Antibody side chains against a ribbon-helix-helix protein

A mostly polar protein surface poses a chemical problem: its amides, hydroxyls and charges are already well served by water, and a binder has to compensate for the water it displaces. The site considered here, on a ribbon-helix-helix domain-containing protein, was such a surface, formed from helices and adjoining loops with few hydrophobic side chains. The binder was an antibody Fv.

Target sequence: MIQGKEPREGAQSIAIDPFVSGFDMQLARPLSRSIRLNGFATCLRLERVYWEILGDMAQLNNCSINTLLSHVDREVHLRHGGVRNFSGLVRVVCVVHSLKEAGMEVVQRHWRETPQ

Starting design: VH: EVQLLESGGGLVQPGGSLRLSCAASGFTFSSFIMSWVRQAPGKGLEWVSSIDDDGENTYYADSVKGRFTISRDNSKNTLYLQMNSLRAEDTAVYYCARLRAVASPSPPNQPVWGQGTTVTVSS VL: QAVLTQPASLSASPGASASLTCTLRSGISVFFPLIYWYQQKPGSPPQYLLRYRSDSSKQQGSGVPSRFSGSKDASANAGILLISGLQSEDEADYYCMIDKNNVSVFGGGTKLTVL

Predicted complex (target, then binder):
């Protein structure tokens, strides 16, 4: 909705209200869990919606959230040398999963279509 | 071939105990959450308990919580259910099951049920 | 009070379609959960048929004919198992299941009679 252009003089209104009736603010509640990642105990703090999405991903893989997150941690180290913000990576993984489950195409391939 | 084979059922008096075993083969047992589901005579399916793939977390139906203990030995590919303080309403066929499908359509990753073992609690 | 409610029985003619419902308790939206469906014939353990969340998030069980399909009715807050082209071997008990926070819940089951 918002473009890079300056709005004309006068008010702009929000056309899509993110707090439409039925939004559950409890989804935004941060929760910390003790997680064992590849043998190391750690504490991971994520908003409740992300724990719900991780539960869904774990269900689809028929494994625990610990096993799922250990896989993510191991793969990011193997493929990319690690990541500084693991919680941030987990949130992005959750969003990408949710878009795929809703049938929405993630557009990353289109703007990177000319490998040489 | 994926197989789940239950054993340990039998006749027991109220207040008694039994231990059920489930031998798993044909898949990587340690990679999956496993469950017990029971079915009383002429009744529907009732989930009893589940255990995480690594055994760290266990989950129970309210009807059995505090009386039943699920466990697994991943080195022996075996799932267990220790049933204590048995009641008449625990009479059922008990199934060992892998209830969830993994995204792959391959048979080793599909839900699978054992043939069941019968527990009868009768005075 | 039951988390999942299924009608106890349903009858349909050979060649017709049967629509088996699995209604979620008020307060649990049918939109989010994966709904699993199992078939059970007398004397046998249940067998997996399919799971459904949406057309982009579904899976048919291996060897399960395409005449079995899943859907959801948002207005009824219900999951649906549709069996088209009914055959006599489709006579069985059918169970739905949802799994939330590693707690699984089954519906009471529907006995489908094909006559």
């Amino acid at each position: 909705m918002i473009q890079g252009k300056e709005p004309r003089e006068g008010a702009q209104s929000i056309a899509i209200d993110p707090f439409v009736s039925g939004f559950d603010m409890q989804l935004a509640r941060p929760l910390s869990r003790s997680i064992r990642l590849n043998g190391f105990a750690t504490c991971l703090r994520l908003e409740r919606v992300y724990w719900e999405i991780l539960g869904d991903m774990a269900q689809l893989n028929n494994c625990s959230i610990n096993t799922l997150l250990s896989h993510v941690d191991r793969e990011v180290h193997l493929r990319h040398g690690g990541v500084r913000n693991f919680s941030g990576l987990v949130r992005v993984v959750c969003v990408v999963h949710s878009l795929k489950e809703a049938g929405m195409e993630v557009v990353q391939r289109h703007w990177r279509e000319t490998p040489q | 071939e994926v197989q789940l084979l239950e054993s340990g059922g039998g006749l027991v008096q109220p207040g008694g105990s039994l231990r059920l075993s489930c031998a798993a083969s044909g898949f990587t047992f340690s990679s999956f959450i496993m469950s017990w589901v029971r079915q009383a005579p002429g009744k529907g399916l009732e989930w009893v308990s589940s255990i995480d793939d690594d055994g760290e977390n266990t989950y129970y139906a309210d009807s059995v919580k505090g009386r039943f203990t699920i466990s697994r030995d991943n080195s022996k590919n075996t799932l267990y259910l220790q049933m204590n303080s048995l009641r008449a309403e625990d009479t059922a066929v008990y199934y060992c099951a892998r209830l969830r499908a993994v995204a792959s359509p391959s048979p080793p990753n599909q839900p699978v049920w054992g043939q069941g073992t019968t527990v009868t609690v009768s005075s | 009070q039951a988390v999942l409610t299924q009608p106890a029985s349903l009858s349909a003619s050979p060649g017709a379609s049967a629509s088996l419902t699995c209604t979620l308790r008020s307060g649990i939206s049918v939109f989010f959960p994966l709904i699993y469906w199992y078939q059970q014939k007398p004397g046998s353990p249940p067998q997996y048929l399919l799971r459904y969340r949406s057309d982009s998030s579904k899976q048919q069980g291996s060897g399960v004919p395409s005449r079995f399909s899943g859907s959801k009715d948002a207005s009824a807050n219900a999951g649906i198992l549709l069996i088209s082209g009914l055959q006599s071997e489709d006579e069985a008990d059918y169970y739905c299941m949802i799994d939330k926070n590693n707690v699984s819940v089954f519906g009471g089951g529907t006995k489908l009679t094909v006559l």

All structures were predicted, and every outcome reflected a computed assessment of the interface rather than a measurement. Binder residues are marked VH or VL and numbered sequentially along each chain, not by an antibody scheme. Each trial was compared with the best design so far, called the reference, which at first was the starting design.

Trial 1 combined VH I33T in CDR-H1 with VH D52L in CDR-H2, and it ranked better. The isoleucine had rested against target N62 and C63. Threonine gave up that packing but kept the backbone-to-backbone hydrogen bond with N62 and added another backbone hydrogen bond to it. Leucine lay against target S64, as the aspartate had. Removing a charge that had no salt bridge to the target may have lowered the cost of shedding water, but this trial could not separate the mutations. Both entered the reference.

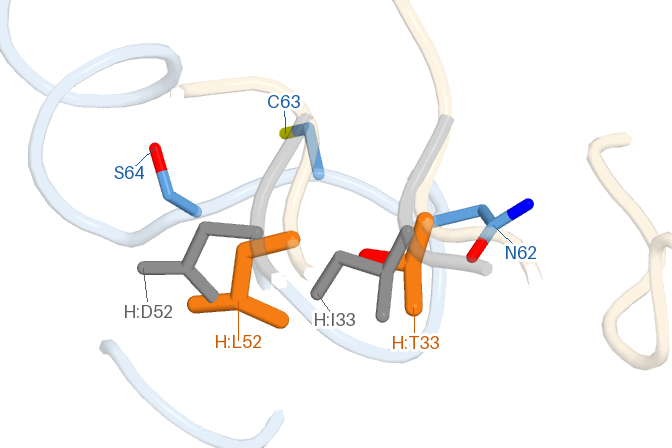
VH I33T and VH D52L beside target N62, C63 and S64, with old side chains in gray, new ones in orange and target residues in blue. Only one of the repeated predictions is pictured each time, with dashes for its possible hydrogen bonds; the description keeps to bonds found in a majority of the models.

In trial 2, VH V102Y in CDR-H3 was computed to be strongly unfavorable. Valine had fitted against target N61 and N62, whereas the tyrosine variant could not be placed reliably on the target. A large aromatic ring probably needed more room than this position offered.

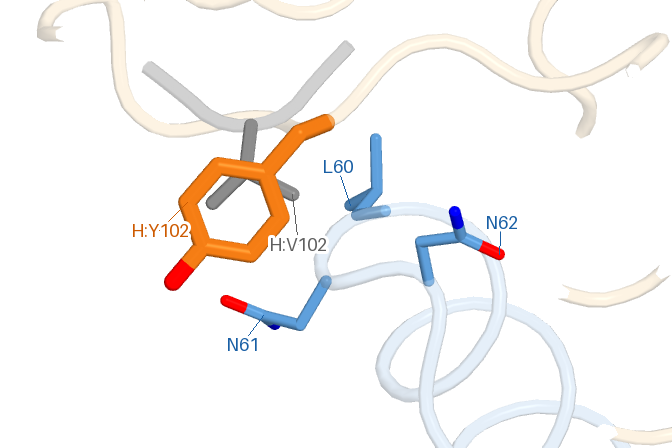
VH V102Y near target L60, N61 and N62.

Trial 3 made VL D99S in CDR-L3, which ranked better. Aspartate had packed against target Q59 and made a backbone hydrogen bond to it, while serine only grazed it. Elsewhere, the framework residue VL R51 gained packing against target L60 and a hydrogen bond to its backbone, and VH T33 gained packing against target N62. VH D53 and VH V102 lost their packing with target C63 and N62, respectively. The smaller, neutral residue may have let the Fv settle differently. This mutation was carried forward.

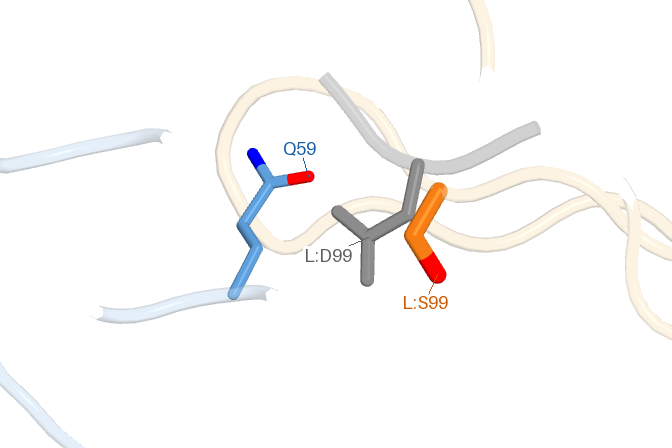
VL D99S beside target Q59.

Trial 4 paired VH F32I in CDR-H1 with VL R53N in CDR-L2 and ranked far worse. In the reference, the phenylalanine lay against target N62, and the arginine formed salt bridges with target D56 and E101. No dependable model of the new complex emerged. Short, neutral asparagine could not have replaced those salt bridges, although losing the aromatic ring may also have mattered.

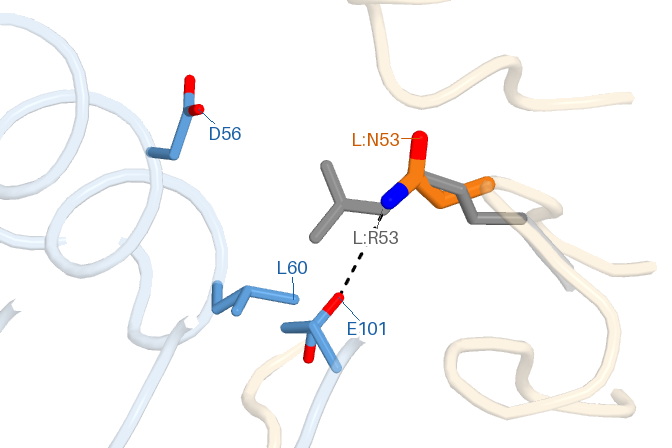
VL R53N with target D56, L60 and E101.

VH T33I and VH R100P, tested together in trial 5, were computed to be highly unfavorable. The threonine had engaged target N62, and the CDR-H3 arginine had packed against target Q59 and N62 while hydrogen bonding to the latter. The variant's placement was too uncertain to assign contacts. Proline restricts the backbone and lacks an amide hydrogen, so it may have distorted the loop, but its effect was not isolated.

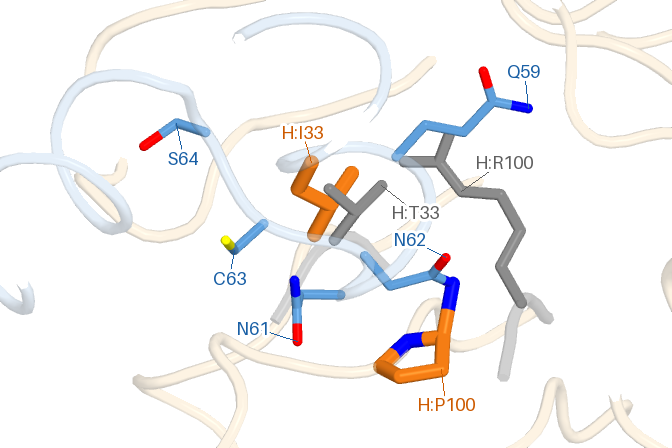
VH T33I and VH R100P among target Q59, N61, N62, C63 and S64.

Trial 6 introduced VH D53S in CDR-H2, and the design ranked far worse. Aspartate had packed against target S64 and made hydrogen bonds to its backbone, its side chain and target T67. With serine, no trustworthy binding arrangement was predicted. A single hydroxyl on a shorter side chain presumably could not serve all the partners of the carboxylate.

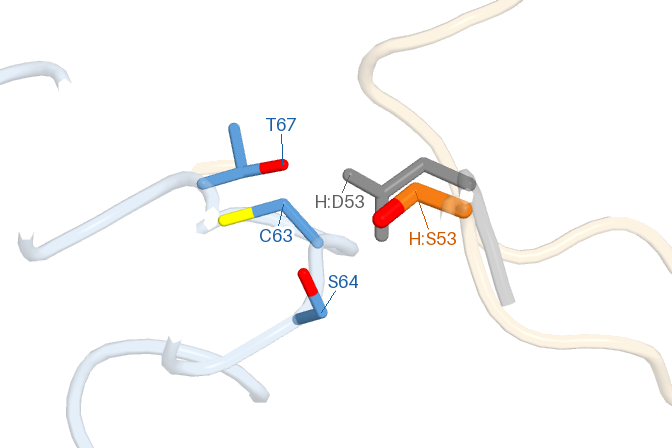
VH D53S, superimposed on the reference pose, with target C63, S64 and T67.

Trial 7 tested VH D53L at the same position, and it too ranked far worse. Again the complex could not be modelled with confidence. Leucine resembles aspartate in its branching, but its side chain cannot hydrogen bond to target S64 or T67. Together, the two substitutions suggested that this position needed both reach and hydrogen bond acceptors.

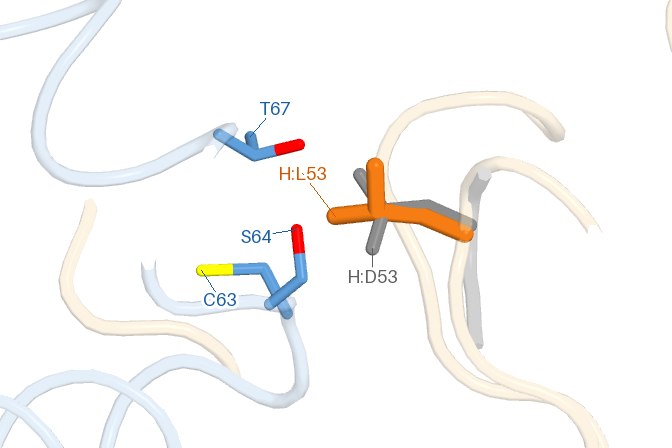
VH D53L, superimposed on the reference pose, with target C63, S64 and T67.

In trial 8, the CDR-H3 mutations VH V102T and VH A103M were computed to be favorable. Threonine, close to valine in shape, preserved the packing against target N61. Alanine had offered a backbone-to-backbone hydrogen bond with target L60; methionine instead lay against target L60, N61 and H97 and made a backbone hydrogen bond to N61. VH R100 stopped packing against target Q59. The long, flexible methionine plausibly filled space that alanine had left open, though threonine may have contributed. Both mutations joined the reference.

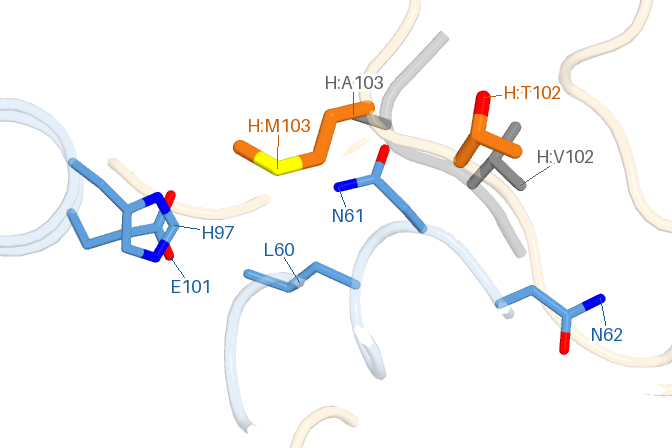
VH V102T and VH A103M with target L60, N61, N62, H97 and E101.

Trial 9 combined VH M103Y with VL L34W in CDR-L1, and the pair ranked far worse. Both original residues had touched target L60, with methionine also reaching target N61 and H97. The prediction gave no reliable position for the variant. Two bulky rings may have crowded the same target leucine, or either could have been responsible alone.

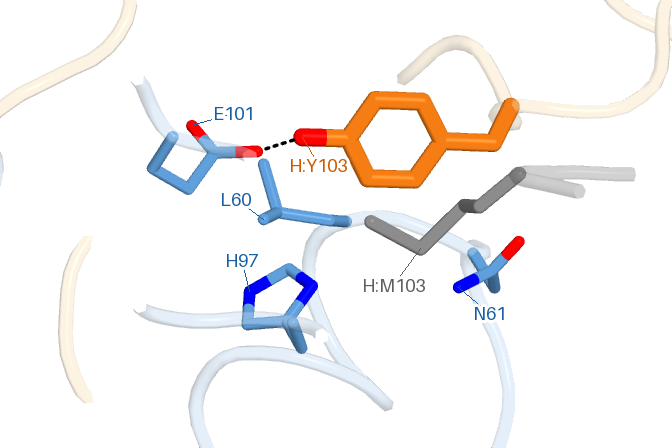
VH M103Y near target L60, N61, H97 and E101.

Trial 10, with VH S31F in CDR-H1 and VH A101Q in CDR-H3, was computed to be strongly unfavorable. Before and after mutation, both positions made only glancing contact around target N62, so their own contacts did not explain the result. Elsewhere, packing was lost between VH T33 and target N62, VH M103 and target H97, and VL R51 and target L60, while VH R100 regained target Q59. The larger side chains may have shifted the interface indirectly.

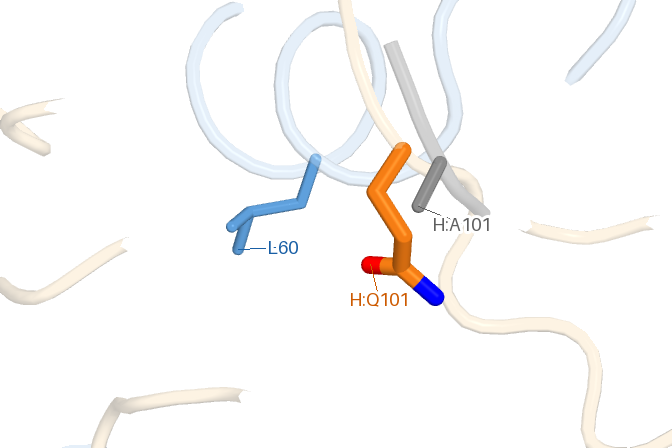
VH A101Q beside target L60.

VH R100F ranked worse in trial 11. Phenylalanine still packed against target N62, but a backbone hydrogen bond took the place of the one arginine had made. VH T33 lost its packing against N62, and VL S99 gained a backbone hydrogen bond to target Q59. A flexible hydrogen bond donor seemed to suit the target's amide better than a rigid, nonpolar ring.

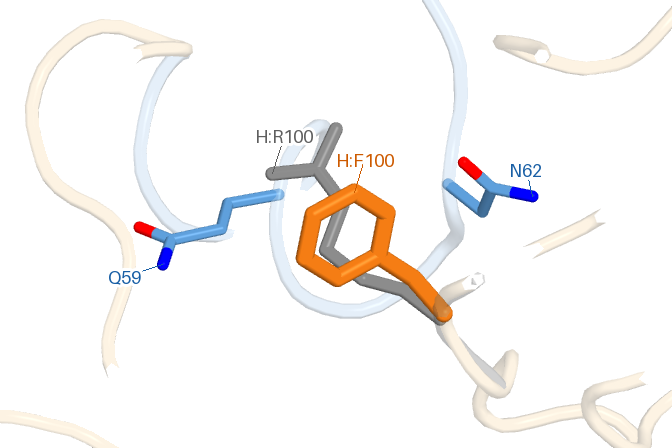
VH R100F with target Q59 and N62.

Trial 12 made two CDR-L2 mutations, VL R53K and VL S56I, and ranked far worse. Lysine kept the salt bridge to target E101 but not the one to target D56. Isoleucine packed against E101, where serine had hydrogen bonded to the backbone of target E101 and G103. VH M103 also lost target H97, while VH R100 regained target Q59. Positive charge alone may have been insufficient, since arginine's broad guanidinium group spans two carboxylates more readily, but the missing serine bonds could equally have mattered.

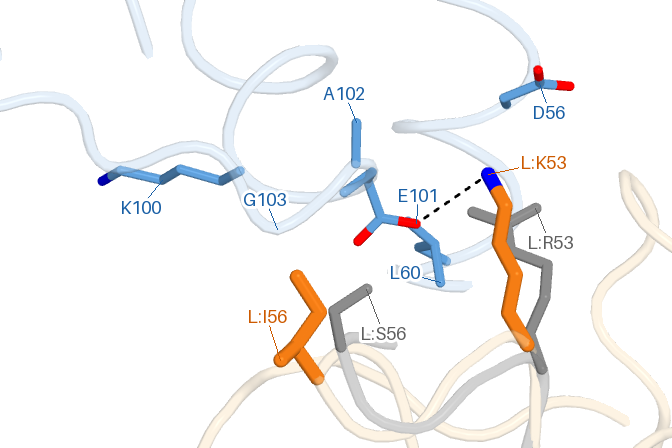
VL R53K and VL S56I among target D56, L60, K100, E101, A102 and G103.

In trial 13, VH T33I alone ranked about the same as the reference, which kept its threonine. Isoleucine retained the backbone hydrogen bonds to target N62 and extended its packing to target C63. VH F32 lost its packing against N62, and VH R100 regained target Q59. This tolerance fitted a position working mainly through its backbone. It also pointed toward VH D52L in trial 1 and VH R100P in trial 5 as the influential mutations, although the surrounding sequence had since changed.

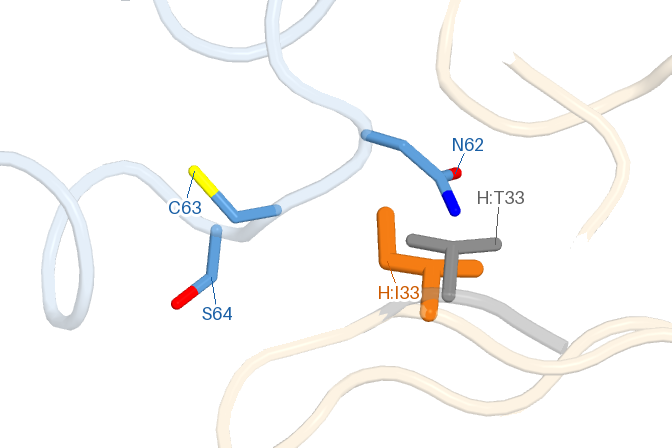
VH T33I beside target N62, C63 and S64.

Trial 14 placed VL S57M in CDR-L2, a mutation computed to be unfavorable. Serine's hydrogen bond to target E101 gave way to packing against target L60 and E101. VH L52 gained contact with target S64, and VH R100 both packed against and hydrogen bonded to target Q59, but VH M103 lost target H97. The added contacts apparently did not repay those losses.

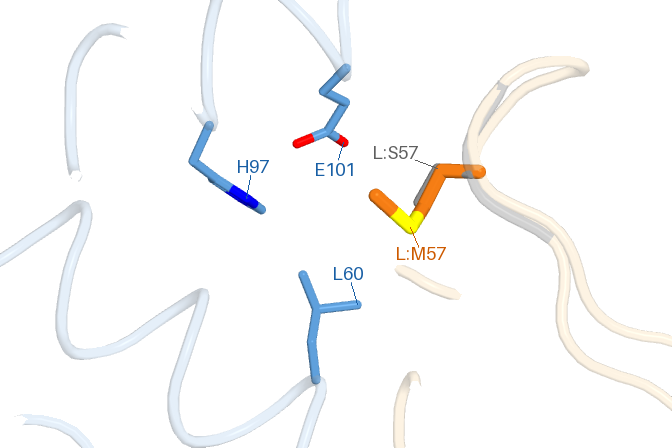
VL S57M near target L60, H97 and E101.

With VH M103I, trial 15 ranked far worse. Isoleucine held on to target L60 only, losing methionine's packing against target N61 and H97 and the backbone hydrogen bond to N61. Both residues are hydrophobic, so the likely difference was shape: isoleucine is shorter and branches next to the backbone.

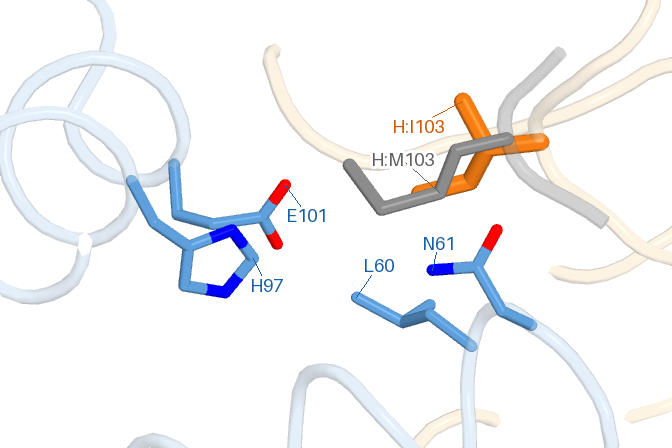
VH M103I with target L60, N61, H97 and E101.

In trial 16, VH S31N left the ranking essentially unchanged and was not retained. Like serine, asparagine merely brushed target N62, C63 and T67, consistent with a peripheral position that accepted either small polar residue.

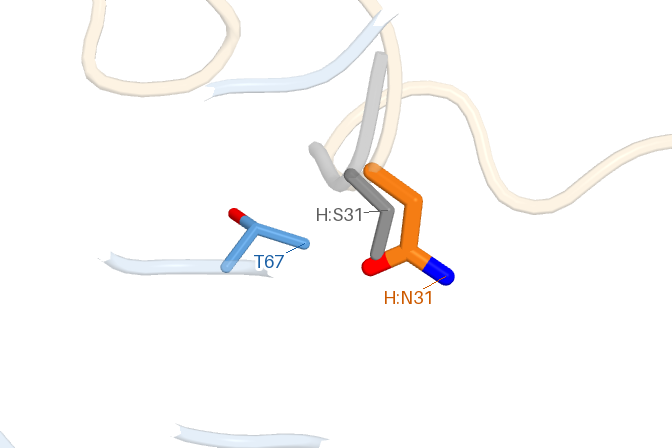
VH S31N beside target T67.

The best design overall was the reference established in trial 8, carrying VH I33T, D52L, V102T and A103M together with VL D99S. It ranked far better than the start, and its interface was predicted with moderate confidence.

Final design: VH: EVQLLESGGGLVQPGGSLRLSCAASGFTFSSFTMSWVRQAPGKGLEWVSSILDDGENTYYADSVKGRFTISRDNSKNTLYLQMNSLRAEDTAVYYCARLRATMSPSPPNQPVWGQGTTVTVSS VL: QAVLTQPASLSASPGASASLTCTLRSGISVFFPLIYWYQQKPGSPPQYLLRYRSDSSKQQGSGVPSRFSGSKDASANAGILLISGLQSEDEADYYCMISKNNVSVFGGGTKLTVL

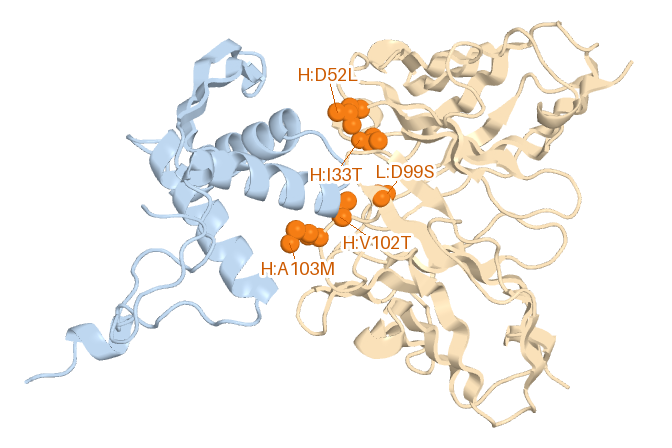
The whole final complex, with the target in pale blue, the binder in pale orange and side chains that differ from the start as orange spheres.

Against this target, the predictions favored two polar anchors with closely fitted packing. One anchor was aspartate at VH 53, hydrogen bonding to target S64 and T67. The other was arginine at VL 53, bridging target D56 and E101, supported by serines at VL 56 and 57 that hydrogen bonded around E101. For packing, they favored long, unbranched methionine at VH 103 across target L60, N61 and H97, with VL L34 and VL R51 also covering L60 and a compact valine or threonine at VH 102. Target N62 was held by VH F32, by arginine at VH 100 and by the backbone of VH 33, where threonine and isoleucine served about equally. Serine was preferred over aspartate at VL 99, as leucine probably was at VH 52.

The predictions argued against trading the anchors' hydrogen bonds for hydrophobic contact, shortening side chains that reached several partners, and putting aromatic rings or proline into the contacting stretch of CDR-H3, although some of that evidence came from paired mutations.